Target, a DUF192 domain-containing protein: MHGTTGADHALLLLRYQALGWRVEQDGRRLEATGLRPTEDGELPTVFVRPDATVSMNLFLWPGDEIAFDVDAREIHDQATFDTVCRFVVETGRALAADVDLCPEGTTSPFLRYTARTDSVALSP

Starting design, a 68-residue minibinder: MSERVIYVFLVVKEELSEEELDELAEYLFEIMRPSLERFAEEVGDPNFAERFRRYMKAYIKGIFERRQ

The two are predicted to dock like this:
């Protein structure tokens, strides 16, 4: 695609920080809406931690795709699953975009945030 | 008007046996059950939670069994 820019990354980071979520780059808390410079050829390692129980790895590949992963083994209880759902909603709100929570290896979601209706639904 | 989709992938970063994946699927279903029950009530579908339970087991198993 096209349409994802450095502005999208800044919108995400700004929103996460406004929510009080910890954002880390390369193992250190990120205090600004911009990423710290990295050495030539290195991609930053960015995690979003809405609370202490779970972290989402933010993929920052060249081009304009934004994606995340989360380890299923980190979802220890209902509160943690609710945190993942809130992450999905808030990410979609920040970018006015649909967000699909999918099993690895497929783009067939079991849960989707739909920006047009600002709603979450389970998907068959 | 944008049809932008952001993906969040649920991954299993450790190598797990089929039995361990089945256990994980049941565990995740129990974690999600209260949300599934609230949703089922809102849409009036009393079998939704059981359909989703089977769906989650198939999804988790599919991750492990990835076919050619």
């Amino acid at each position: 695609m096209h349409g994802t820019t450095g502005a999208d990354h800044a919108l995400l980071l700004l929103r996460y920080q406004a929510l009080g979520w910890r954002v880390e780059q390369d193992g250190r808390r990120l205090e600004a809406t911009g990423l710290r410079p990295t050495e030539d050829g290195e991609l930053p390692t960015v995690f979003v931690r809405p609370d202490a129980t779970v972290s989402m790895n933010l993929f920052l590949w060249p081009g304009d795709e934004i994606a995340f992963d989360v380890d299923a083994r980190e979802i220890h209880d209902q509160a943690t699953f609710d945190t993942v759902c809130r992450f999905v909603v808030e990410t979609g709100r920040a970018l006015a975009a649909d967000v699909d929570l999918c099993p690895e290896g497929t783009t067939s979601p079991f849960l989707r945030y739909t920006a047009r209706t600002d709603s979450v639904a389970l998907s068959p | 008007m944008s049809e932008r989709v952001i993906y969040v992938f649920l991954v299993v970063k450790e190598e797990l046996s089929e039995e361990e994946l089945d256990e994980l699927a049941e565990y995740l279903f129990e974690i999600m059950r209260p949300s599934l029950e609230r949703f089922a009530e809102e849409v009036g579908d009393p079998n939704f939670a059981e359909r989703f339970r089977r769906y989650m087991k198939a999804y988790i198993k599919g991750i492990f069994e990835r076919r050619q």

The binder's strand lies between two target strands, forming backbone hydrogen bonds with target F68 to A72 on one side and D98 to E104 on the other. Its first helix runs past target R73 to F81, and its second covers target P103, F110 and L122. All structures and changes in binding described here are predictions, not measurements.

## Trial 1: I63L

Problem: Does I63L, in the second helix, make this a better binder?

Solution: No, predicted binding is no different. Isoleucine rests against target P103, while leucine meets neighbouring E104. One contact replaces another, and I63 stays.

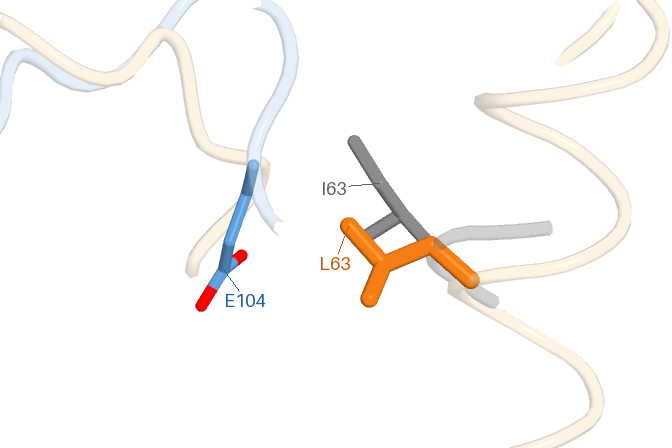
I63L near target E104, with the old binder laid onto the new pose, the old side chain gray, the new one orange and target residues blue. Here and below, any dashes link polar atoms that lie close in one sampled model; a bond that most other predictions lack is treated as absent in the text.

## Trial 2: P34T

Problem: Does P34T, in the first helix, give better affinity than the best design so far?

Solution: No, computed affinity is about equal. Threonine keeps proline's contact with target Q78 and adds a hydrogen bond to it. Such bonds often gain little because they replace bonds to water.

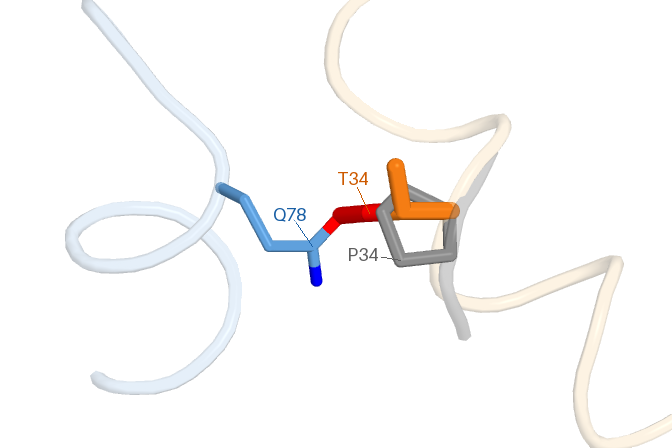
P34T beside target Q78.

## Trial 3: V5N

Problem: What does V5N, in the strand, do to affinity?

Solution: Nothing meaningful; predicted affinity holds steady. Valine's packing against target D100 gives way to a backbone hydrogen bond with target I66. Binder Y7 also bonds to that residue, while binder R4 loses its backbone bond to target D98, so gains and losses may cancel.

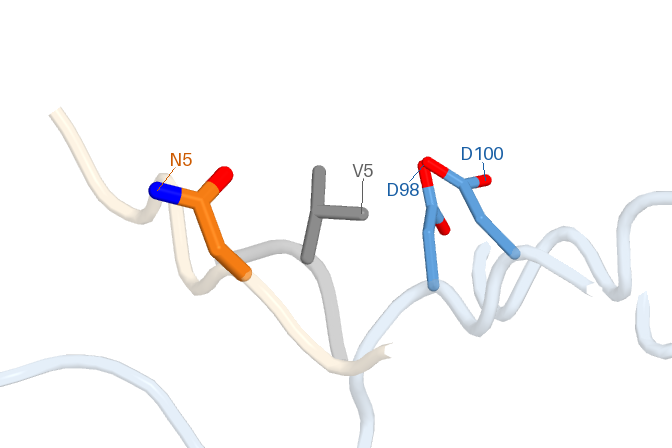
V5N with target D98 and D100.

## Trial 4: I31R

Problem: Would you expect I31R, in the first helix, to improve, impair or maintain binding?

Solution: It is predicted to impair binding. Isoleucine fits against target I75, H76 and D77. The variant cannot be placed reliably, so its contacts are unknown, but a long, charged side chain plausibly suits this spot less than a compact nonpolar one. I31 stays.

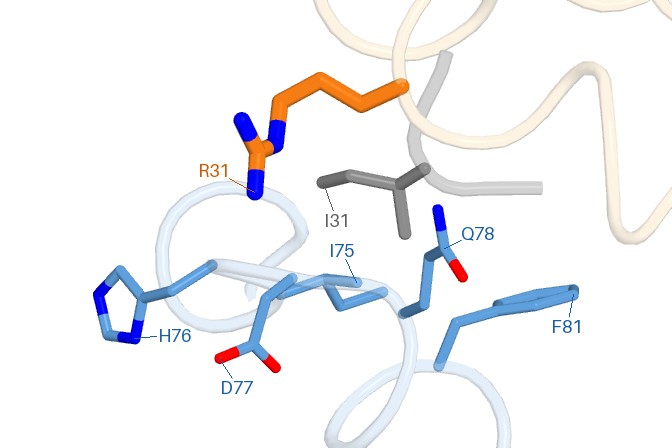
I31R laid onto the earlier design's pose, with target I75, H76, D77, Q78 and F81.

## Trial 5: L10Y

Problem: For binding, is the strand mutation L10Y an upgrade or a downgrade?

Solution: A large predicted downgrade. Leucine touches target A72 and F110 while its backbone bonds to target C102 and E104. No trustworthy arrangement emerges with tyrosine, whose larger, polar-tipped ring may not fit without disturbing the strand pairing. L10 stays.

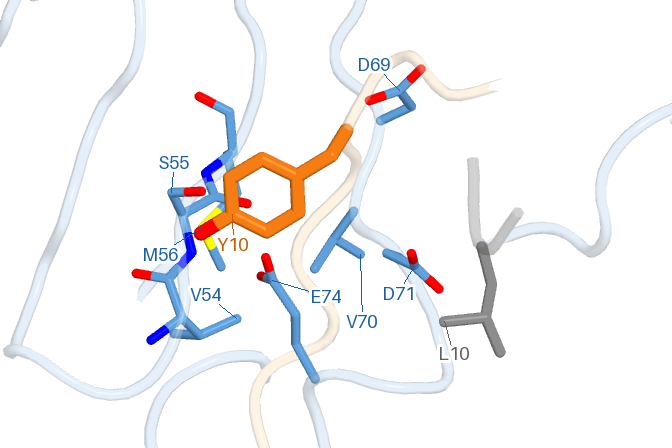
L10Y laid onto the earlier design's pose, with target V54 to M56, D69 to D71 and E74.

## Trial 6: P34S

Problem: Does P34S make this a better binder?

Solution: No, it is modelled as no different. Serine only grazes target Q78, where proline packs, and binder E14 gains packing against target R73. Close contact from binder position 34 appears dispensable.

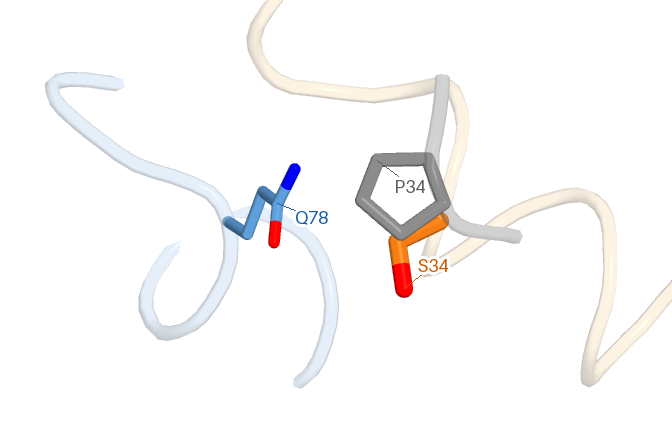
P34S beside target Q78.

## Trial 7: Y59L

Problem: Does Y59L, in the second helix, give better affinity than the best design so far?

Solution: No, expected affinity is about equal. Leucine still meets target P103 but gives up tyrosine's contact with target F110 and its hydrogen bond to the target S108 backbone. The ring and hydroxyl seem to bring little net benefit.

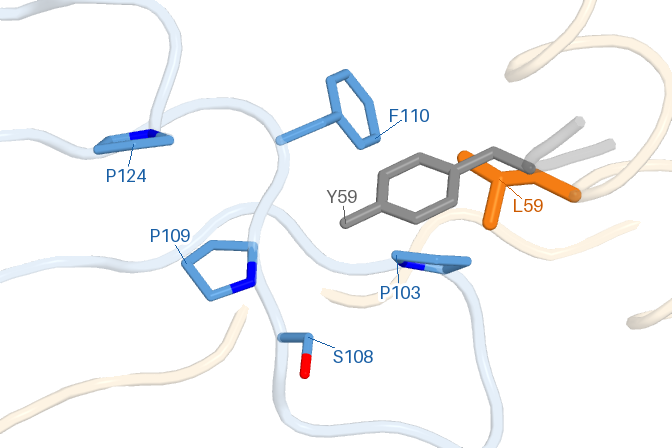
Y59L with target P103, S108, P109, F110 and P124.

## Trial 8: M56F

Problem: What does M56F, in the second helix, do to affinity?

Solution: Computed affinity hardly moves. Both side chains lean on target F110, and binder Y59 picks up target T106. An aromatic ring apparently serves no better here than flexible methionine.

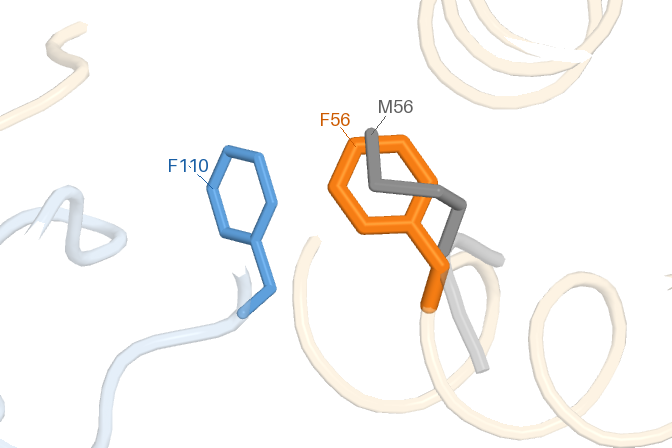
M56F beside target F110.

## Trial 9: I31H

Problem: Is I31H likely to improve, impair or maintain binding?

Solution: It likely impairs binding, according to the prediction. Isoleucine lies along target I75 to D77, whereas the histidine variant has no dependable placement. With arginine also faring worse, a reasonable inference is that this site prefers nonpolar, aliphatic character. I31 is retained.

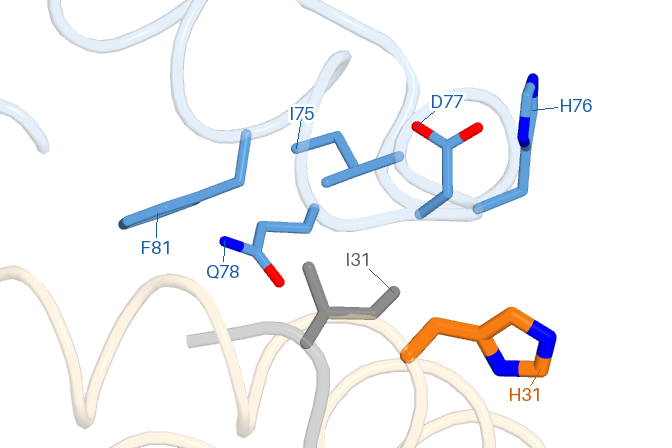
I31H with target I75, H76, D77, Q78 and F81.

## Trial 10: I6V

Problem: Is I6V, in the strand, an upgrade or a downgrade for binding?

Solution: Neither; the prediction is a sideways move. Valine, a carbon smaller, loses target L95 and V99 but still reaches target I66 and F68. The backbone bonds to target D98 and D100 persist, which may be enough.

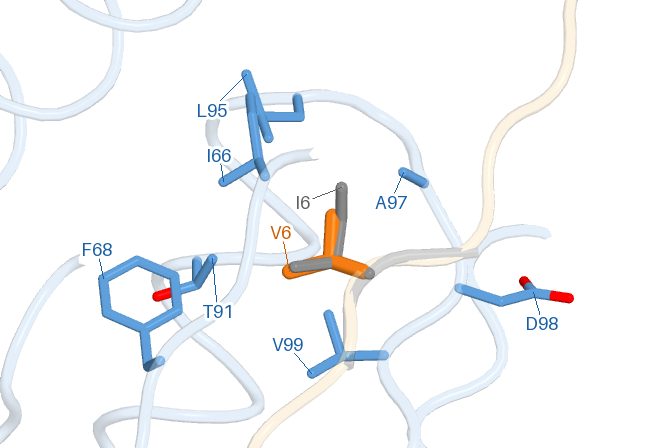
I6V among target I66, F68, L95 and V99.

## Trial 11: F52W

Problem: Does F52W, in the second helix, make this a better binder?

Solution: No, predicted binding is much the same. Phenylalanine contacts target F110 and L122, while tryptophan keeps only F110. The larger ring is tolerated but finds no new partner.

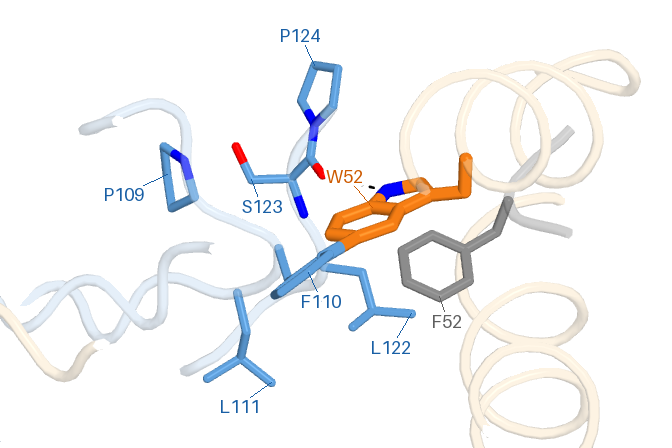
F52W with target P109 to L111 and L122 to P124.

## Trial 12: V8G

Problem: Does V8G, in mid-strand, give better affinity than the best design so far?

Solution: No, modelled affinity is about equal. Glycine surrenders valine's packing against target F68, F87 and L101 but keeps the backbone bonds to target D100 and C102. Losing such hydrophobic contact usually costs something, and the contacts do not fully explain this tolerance.

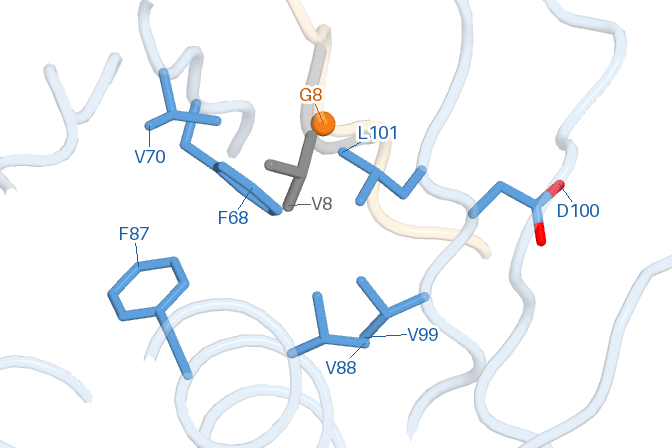
V8G among target F68, F87, D100 and L101.

## Trial 13: F48Y

Problem: What does F48Y, in the second helix, do to affinity?

Solution: Nothing meaningful is predicted. Either ring sits against target L122, and tyrosine's hydroxyl adds no hydrogen bond to the target.

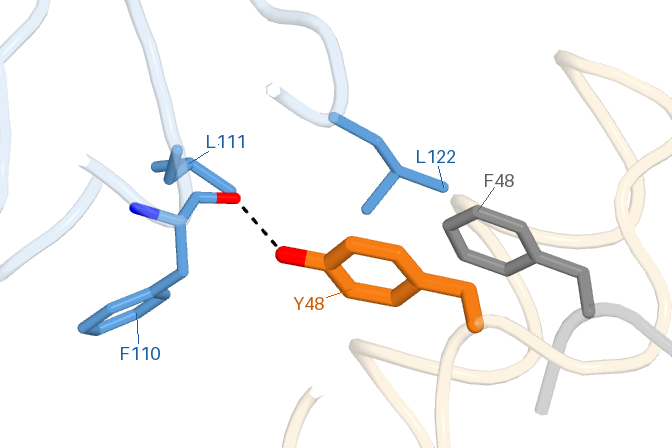
F48Y with target F110, L111 and L122.

## Trial 14: V8I

Problem: Would you estimate that V8I improves, impairs or maintains binding?

Solution: It is expected to maintain binding. Isoleucine keeps valine's contacts and extends to target V88 and V99. Since glycine also makes little difference, the outcome seems insensitive to how fully this hydrophobic space is filled.

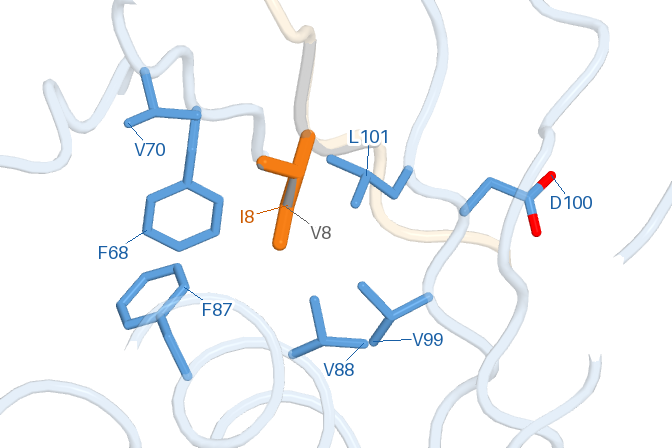
V8I among target F68, F87, V88, V99 and L101.

## Trial 15: P34Y

Problem: For binding, is P34Y an upgrade or a downgrade?

Solution: Neither, as computed. Tyrosine, like proline, rests on target Q78, while binder M32 and F39 gain contact with target F110 and C85, respectively. Threonine, serine and tyrosine all match proline, suggesting a permissive position. The starting sequence remains the best design so far.

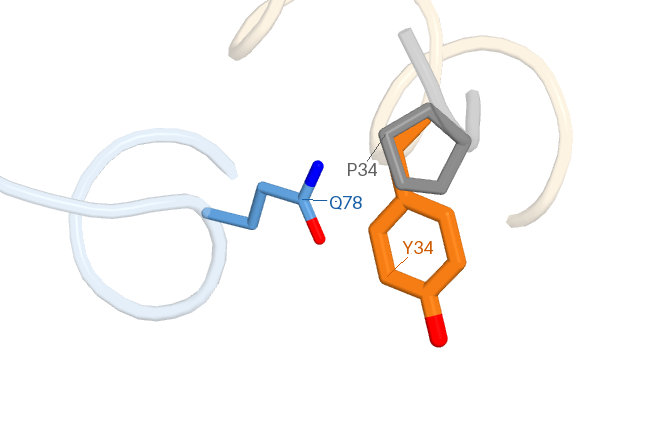
P34Y beside target Q78.

## Trial 16: I60F

Problem: Does I60F, in the second helix, make this a better binder?

Solution: Yes, a far better one by prediction. Isoleucine has no consistent target contact, and phenylalanine only brushes target A72. Elsewhere, binder V11 gains target D71, binder F39 gains target A121, and binder R51 bonds to the target P124 backbone, while contacts from binder V8 to target F87 and binder L36 to target L122 disappear.

So faint a direct contact does not explain so large a gain. The ring may fill space within the binder and settle its helices against the target. I60F is carried forward.

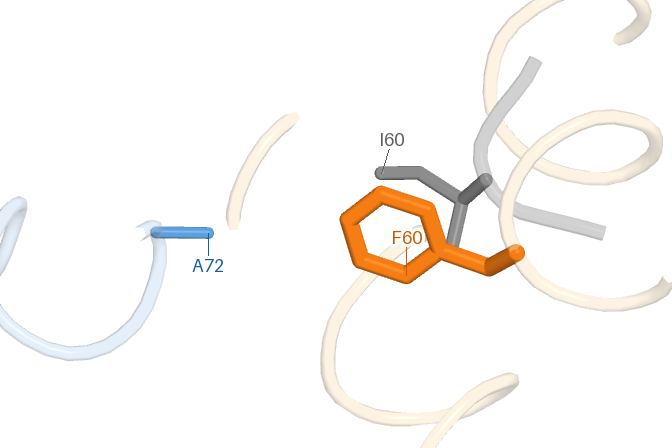
I60F near target A72.

## Trial 17: F52L

Problem: Does adding F52L give better affinity than the best design so far?

Solution: No, predicted affinity is poorer. Phenylalanine now touches target F110 and S123, whereas leucine reaches only F110. The contacts that binder V11, F39 and R51 gained with I60F also vanish. Tryptophan's tolerance in the starting design suggests that a broad aromatic surface matters here. F52 stays.

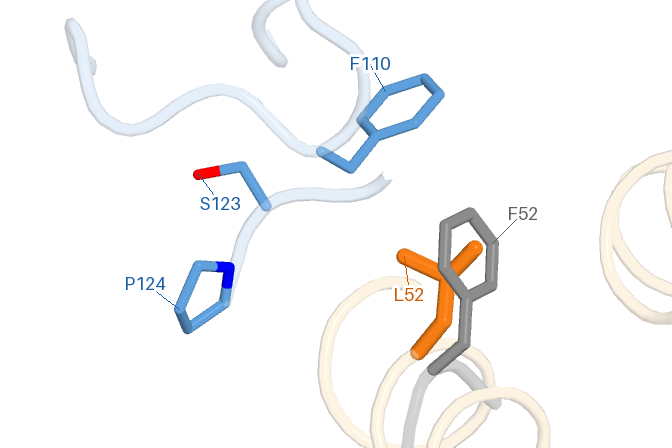
F52L with target F110, S123 and P124.

## Trial 18: Y59A

Problem: What does Y59A do to the affinity of the I60F design?

Solution: It raises predicted affinity. In this background tyrosine contacts target P103 and E104 and bonds to the latter's backbone; alanine keeps only P103. However, the backbone of binder V12 now bonds to target E104, binder Y55 reaches target F110, and binder F60 settles against target A72, although some other contacts lapse.

Removing bulk may let these neighbours fit more closely. Leucine's neutral result could reflect its greater size or the absence of I60F. Y59A is carried forward.

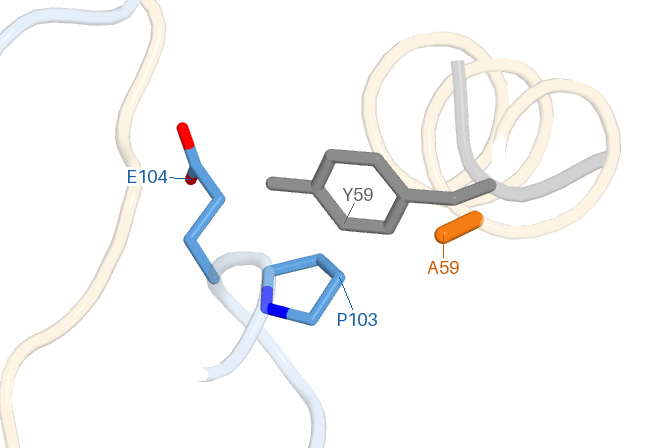
Y59A with target P103 and E104.

## Trial 19: Y55K

Problem: Is Y55K, in the second helix, likely to improve, impair or maintain binding?

Solution: It is predicted to maintain binding. Tyrosine packs against target P103, F110 and P124 and bonds to the target S108 backbone. Lysine keeps target F110 and P124 and hydrogen-bonds to target S108 and the backbones of P109 and S123, while binder R51 loses its bond to target P124. Lysine's hydrocarbon stem and polar tip may stand in for the ring and hydroxyl. Y55 stays.

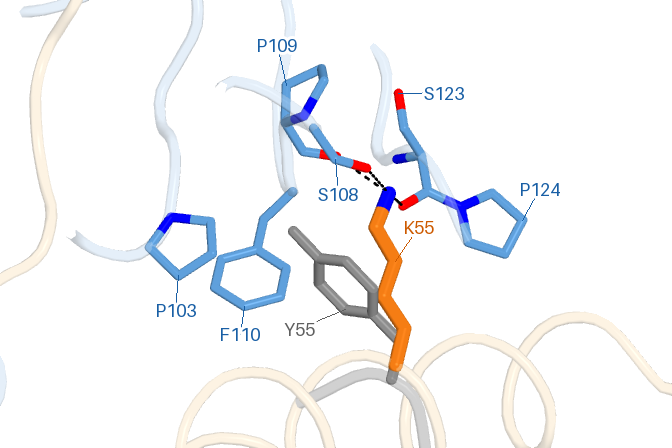
Y55K with target P103, S108 to F110, S123 and P124.

## What the target wants

The best design overall is Y59A/I60F, predicted to bind far better than the start: MSERVIYVFLVVKEELSEEELDELAEYLFEIMRPSLERFAEEVGDPNFAERFRRYMKAAFKGIFERRQ

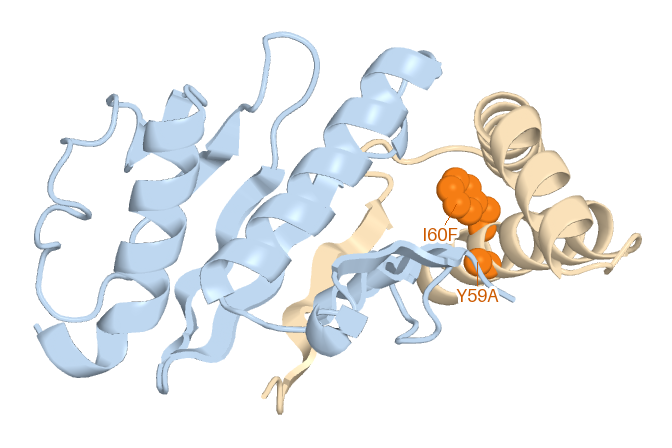
The final complex, with the target pale blue, the binder pale orange and the Y59A/I60F side chains as orange spheres.

The predictions favor a binder whose strand, from R4 to V11, pairs with target backbone on both sides. Along it, position 10 is best left as leucine against target A72 and F110, while positions 5, 6 and 8 tolerate the substitutions tried. Binder R4, K13, E14 and R67 form modelled salt bridges with target D8, D69, R73 and E104, respectively, though no trial tests them.

In the binder's helices, the predictions favor nonpolar isoleucine at 31 beside target I75, an aromatic ring at 52 against target F110, and phenylalanine at 60 near target A72. With that phenylalanine present, they prefer small alanine to tyrosine at 59, over target P103.

They argue against tyrosine at binder position 10, arginine or histidine at 31, and leucine at 52. Extra contacts alone, as at binder positions 8 and 34, bring no predicted gain.